Edits to a minibinder against a DUF4309 domain-containing protein

The target was a DUF4309 domain-containing protein from Priestia.

Target sequence: MKKAKMIAATALIGASFTGGIGATVHAESPNMTKTTNIKDEQKQRALNTLLGLYSKAQEGKVYGGFSDQFVVGETTRTEVYNSIGKPYSVEGNFEHYSGSMGQASYDFSYDKKGVLKEVRYFGTNVERQTNLGGITPDMMIKHLGKEDRTHIITGTNETNHIYDLEDYTLEFVESADHTISHVNLVAQ

Starting binder, 63 residues: MSELEKEFKKLTPHQKFKVIKALRDERKANGGGFDSEESRELFEIAKKHSGAQVKVFIKLFKQ

Modelled complex:
Amino acid sequence: MKKAKMIAATALIGASFTGGIGATVHAESPNMTKTTNIKDEQKQRALNTLLGLYSKAQEGKVYGGFSDQFVVGETTRTEVYNSIGKPYSVEGNFEHYSGSMGQASYDFSYDKKGVLKEVRYFGTNVERQTNLGGITPDMMIKHLGKEDRTHIITGTNETNHIYDLEDYTLEFVESADHTISHVNLVAQ
Amino acid sequence: MSELEKEFKKLTPHQKFKVIKALRDERKANGGGFDSEESRELFEIAKKHSGAQVKVFIKLFKQ
């Protein structure tokens, strides 16, 4: 129970989240409907997506689709355009790629040098309902561990659950229904 | 298997990441050493049992 257990406990406790809203195990009702064997399979797909998103984020990549070939902090706008073309639309600093033919929807932003700064992953229509929409804050705490920071997003009242990964920041954005609507990966 | 080793293997992915990062920070602060034998033992445990975190371990200790 000496320094080594203190190191493990320190990593678990982290200093960053006593002031956050909503990143607790209080999500009792909206997240855990009664399930059948089919619902258990859907829960497992959500868990696999959660774990995949975390694992890929440690490599600077967003799970799924063509975004798996891009690395935040490394890939350039030119490389993105050469690989998947120009964006469907632009909103502020974000360039939108609309999913089709089973492709997920993404937003990309770039730093002043044209290097990929942030990828936002919205999934496919199916993934938003099952893979992403099946992820809850309770699943995140149980299977990843406590997030490092929690912020309420002004204007949308969404909750941003933030994991600090050294070179990257991984963000799970919780909608009003207490499920994940999209995921952000940011180069640091 | 030591009690420390058993406890490390129970950790979730982000818990393991935070332990590995804390060990890197301690080693850096001590010029390549650790504050205690227990920290050195935990470093060897993390090196052996990183599992899915093995790439993270290599990256953090190669920088």

All structures and binding outcomes were estimated computationally, and none was measured.

The first variant made the binder edits F17->H and S36->G in the starting design, which served as the template until bettered. F17, in helix 2, lay against target L165, while loop residue S36 had no lasting target contact. The pair was flagged as probably looser than the template. H17 still met L165, but binder K55 lost its salt bridge to target E59. Polar histidine may suit leucine less well, although glycine could also have loosened the loop.

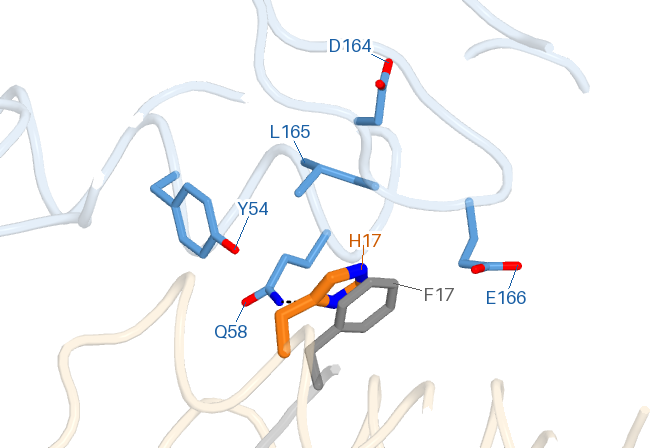
F17->H near target L165 and E166, with the old side chain gray, the new one orange and target residues blue. These views use one predicted model apiece and draw its polar contacts as dashes; a bond that most other predictions lack is treated as absent in the text.

F17->Y came next, with Q53->N and I58->N. Binder Q53, in a loop, hydrogen-bonded to target Q58, and I58, in helix 4, had no steady contact. Swapped into the template, these edits were predicted to impair binding. The pose shifted, yet N53 kept the bond and Y17 added one to the backbone of target E166. These contacts did not explain the decline; N58 may have weakened the binder's own helix.

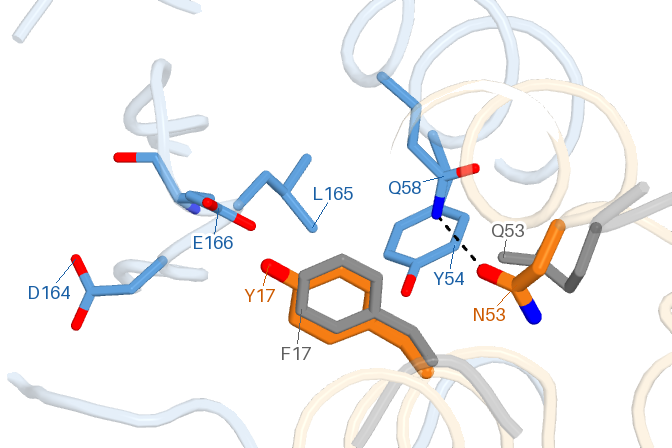
F17->Y and Q53->N near target Q58, L165 and E166.

F17->Q replaced the ring beside target L165, while E26->D shortened a noncontacting helix 2 residue. Predicted affinity stood far below that of the template. No reliable complex emerged, perhaps because glutamine covered leucine poorly or aspartate destabilized the helix.

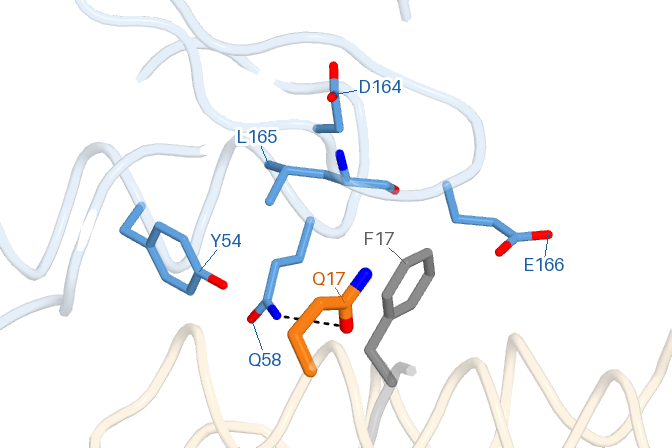
F17->Q near target Y54, L165 and E166.

P13->E and Q53->D replaced the proline resting on target Y54 and the glutamine bonded to target Q58. The variant performed far worse than the template in the prediction. Its placement was uncertain. Either new carboxylate may have been unwelcome on a surface already bearing several acidic residues.

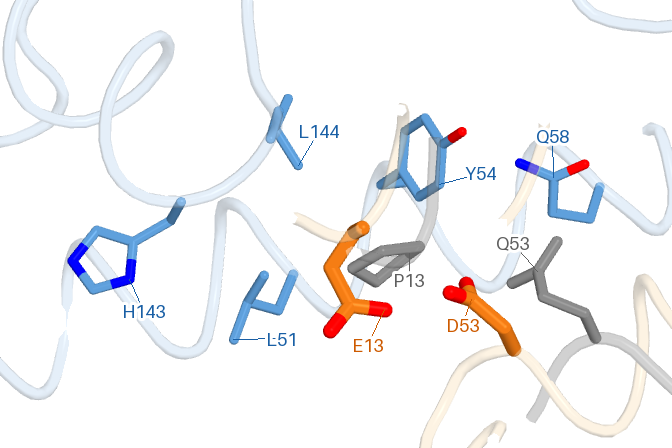
P13->E and Q53->D near target Y54, Q58 and L144.

F17->Y, at the contact with target L165, was evaluated with G33->S, at a noncontacting loop position, and the computed call was favorable. In a shifted pose, Y17 kept L165 and hydrogen-bonded to the target E166 backbone, while binder T12 and L42 reached target G145 and I13, respectively. Tyrosine plausibly helped by adding a hydroxyl to the ring, although its effect was not separated from that of S33, and it had not rescued the second variant. This became the template.

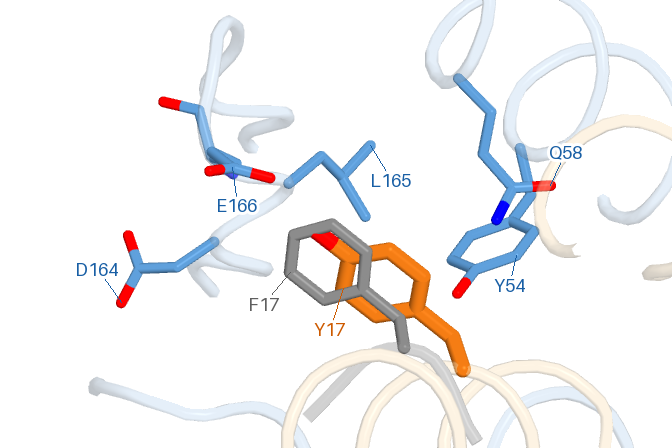
F17->Y near target Q58, L165 and E166.

Q53->N shortened the partner of target Q58, and L60->F enlarged a helix 4 residue that grazed target E166. According to the structural model, binding was essentially unaffected, and the template stayed. Although the pose moved, N53 kept the hydrogen bond and F60 remained marginal, suggesting that both filled their predecessors' roles.

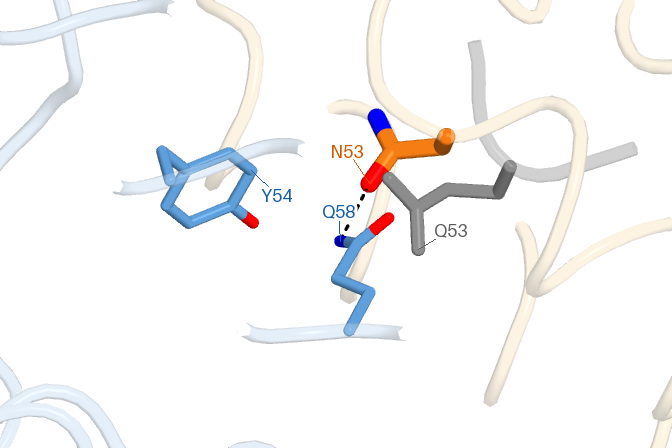
Q53->N near target Y54 and Q58.

H14->T, Y17->D and K21->V all fell in helix 2. Binder H14 hydrogen-bonded to target Y54 and D148 and nestled against Y163; Y17 engaged target L165 and E166, and K21 touched E166. The trio was flagged as probably far looser than the template. No dependable pose remained, presumably because much of the helix's binding face changed at once.

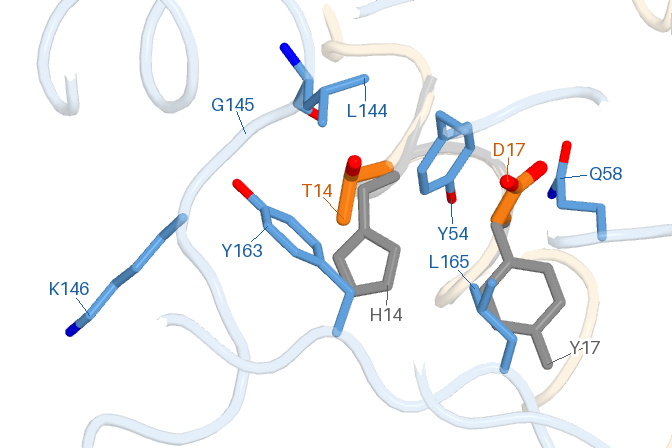
H14->T and Y17->D near target Y54, Y163 and L165, with the variant laid onto the earlier design's pose.

A52->M lengthened a noncontacting loop residue, and L60->F again replaced the leucine skirting target E166. In the template, the pair was predicted to impair binding. M52 only brushed target Q58, and F60 stayed peripheral. The shifted binder lost the bond from Q53 to target Q58 and the salt bridge from K55 to target E59, which may have outweighed its new nonpolar contacts.

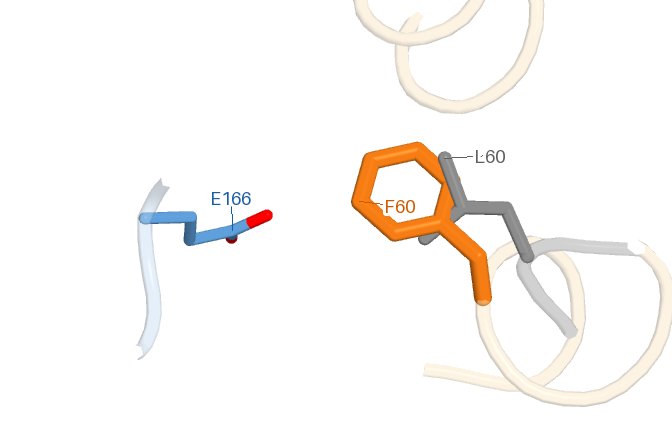
L60->F near target E166.

A52->M was then combined with Q53->N and V54->P, at the start of helix 4. Of the old residues, only Q53 held the target, through Q58. Predicted affinity stood above that of the template. The pose moved: N53 bonded to target E59, M52 grazed Q58, and binder Y17 leaned on Q58 and bonded to the L165 backbone. Binder P13 gained target L144, although K55 lost its salt bridge. Since M52 and N53 had appeared in unimproved variants, proline may have set the local backbone favorably, but it was never tested alone. All three edits entered the template.

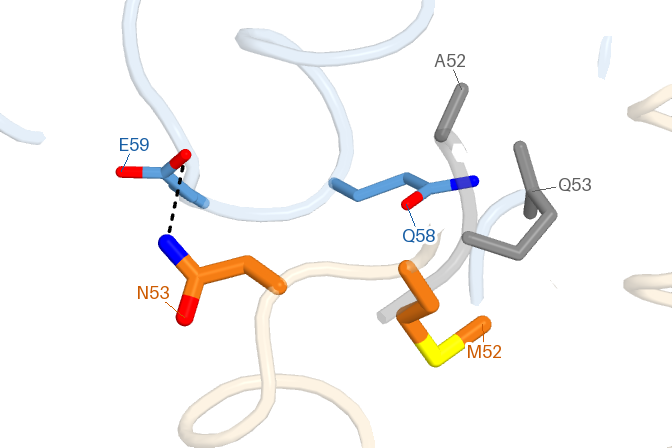
Q53->N and A52->M near target Q58 and E59, with the old binder laid onto the new pose.

Y17->I removed the ring contacting target Q58 and L165, and L42->W enlarged a helix 3 residue that now lacked a steady contact. The variant was predicted to perform far worse than the template. It could not be placed reliably. Isoleucine lacks tyrosine's reach and hydroxyl, though tryptophan might also have crowded the binder's fold.

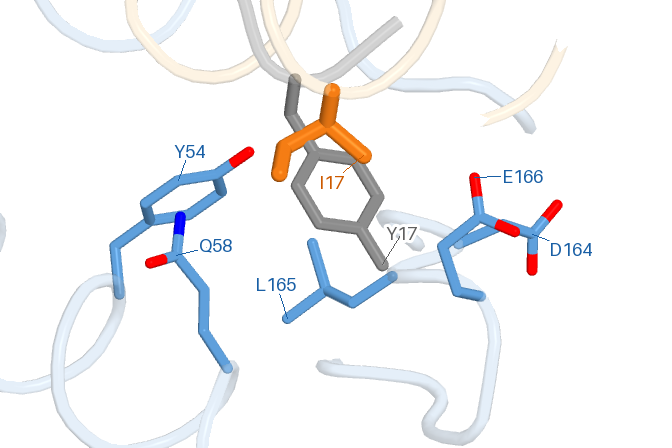
Y17->I near target Q58, L165 and E166.

H14->Q, at the site formed by target Y54, D148 and Y163, was evaluated with K10->H and E38->L, at noncontacting positions in helices 1 and 3. The computed call was strongly unfavorable. The binding mode became uncertain, suggesting that a flexible amide might not replace histidine's flat, hydrogen-bonding ring.

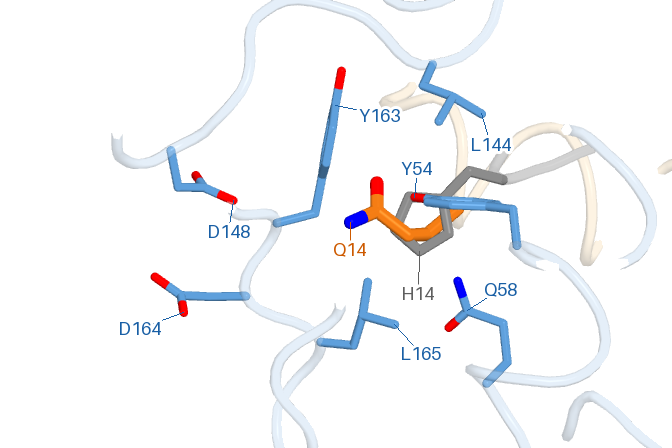
H14->Q near target Y54, D148 and Y163.

H14->W changed the same site, alongside E7->V, at a noncontacting helix 1 position, and M52->H, at the edge of target Q58. According to the structural model, binding decreased sharply. No credible pose was found. Tryptophan may have been too large to reproduce histidine's bonds to target Y54 and D148.

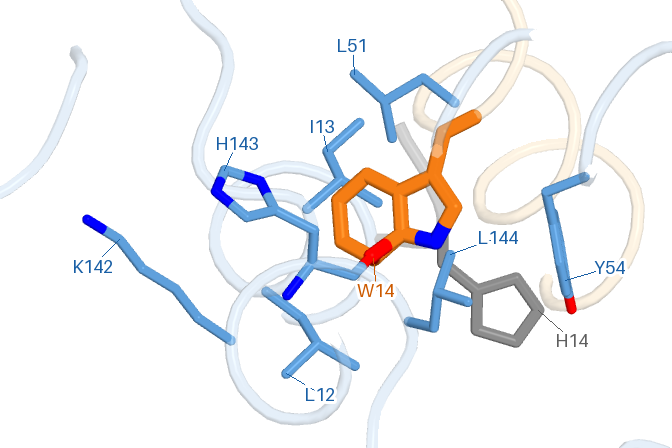
H14->W near target Y54, H143 and L144.

Y17->F, M52->A and N53->W replaced the hydroxyl bonded to target L165, the methionine grazing Q58 and the amide bonded to E59. They were flagged as probably far looser than the template. F17 still met Q58 and L165, A52 made no lasting contact, and W53 lay against target Y54 in a shifted pose. Both hydrogen bonds were gone, and the added aromatic contact apparently did not compensate.

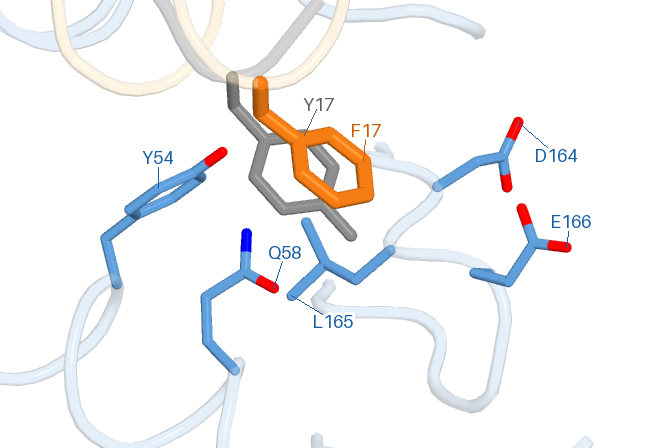
Y17->F near target Q58 and L165.

K21->R and R24->M altered the helix 2 residues that formed salt bridges with target E166. Swapped into the template, they were predicted to impair binding severely. R21 kept a salt bridge, but M24 merely touched E166, and the shift separated binder Y17 from target Q58 and L60 from E166. Losing a positive charge beside the glutamate was a likely cause, though not isolated.

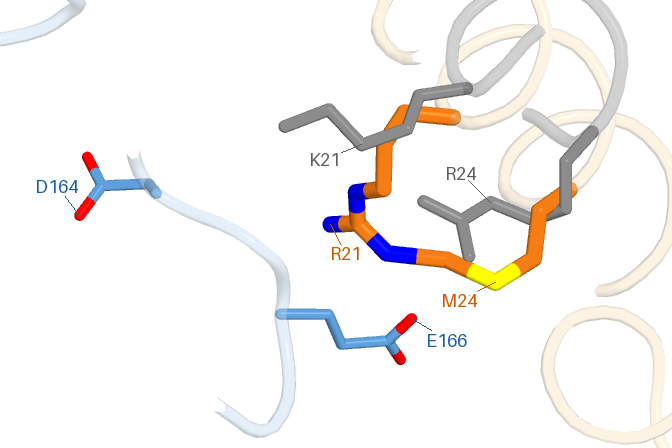
K21->R and R24->M near target D164 and E166.

P13->Q, H14->M and V19->L changed the binder's contacts with target Y54 and L144, the site around D148, and L12, respectively. Predicted affinity stood far below that of the template. The complex was not reliably modelled, plausibly because methionine could not supply histidine's hydrogen bonds or glutamine proline's compact nonpolar surface.

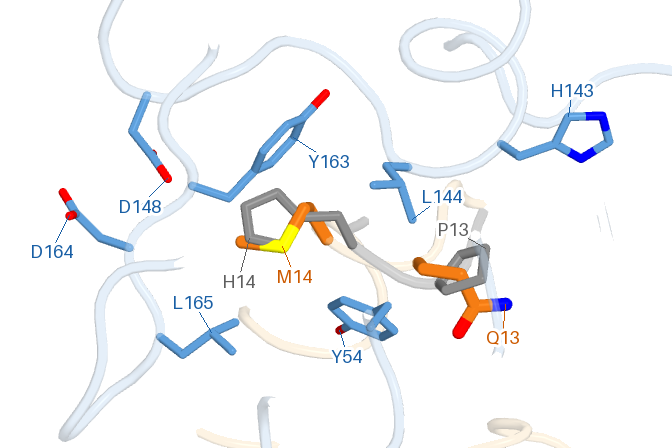
H14->M and P13->Q near target Y54, L144 and D148.

N30->L and D35->E edited the binder's hydrogen bond and salt bridge to target K3, while V56->L enlarged a helix 4 residue touching target Q58 and E59. The variant was predicted to perform worse than the template. L30 and E35 lost K3, L56 kept only Q58, and the displaced binder lost the salt bridge from K21 to target E166. New contacts with target M6 and I13 apparently did not offset these losses.

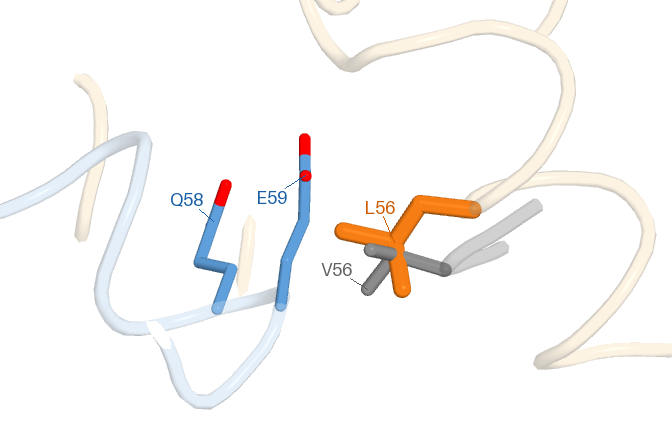
V56->L near target Q58 and E59.

The best design was therefore the ninth variant, carrying F17->Y, G33->S, A52->M, Q53->N and V54->P. It had a confidently modelled interface and was predicted to bind far better than the start.

Final binder: MSELEKEFKKLTPHQKYKVIKALRDERKANGGSFDSEESRELFEIAKKHSGMNPKVFIKLFKQ

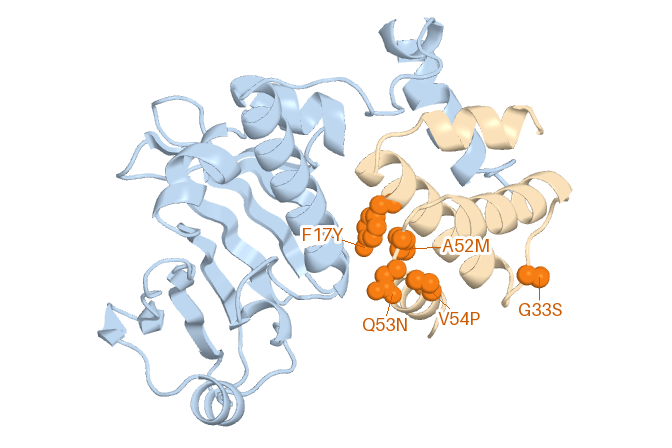
The final complex, with the target pale blue, the binder pale orange and side chains differing from the start as orange spheres.

Although edits were always tested in groups, the predictions favored an interface centered on binder helix 2: compact P13 against target Y54 and L144, histidine at 14 bonding to target Y54 and D148, and tyrosine at 17 covering target L165 and bonding to its backbone. They favored positive side chains at binder 21 and 24 for target E166, and retained K59 for target D167. At the margins, the best design offered N53 and V56 to target E59, and N30 and D35 to target K3. The predictions argued against replacing P13 or H14, removing the aromatic ring at 17, neutralizing R24, or trading polar contacts for hydrophobic bulk.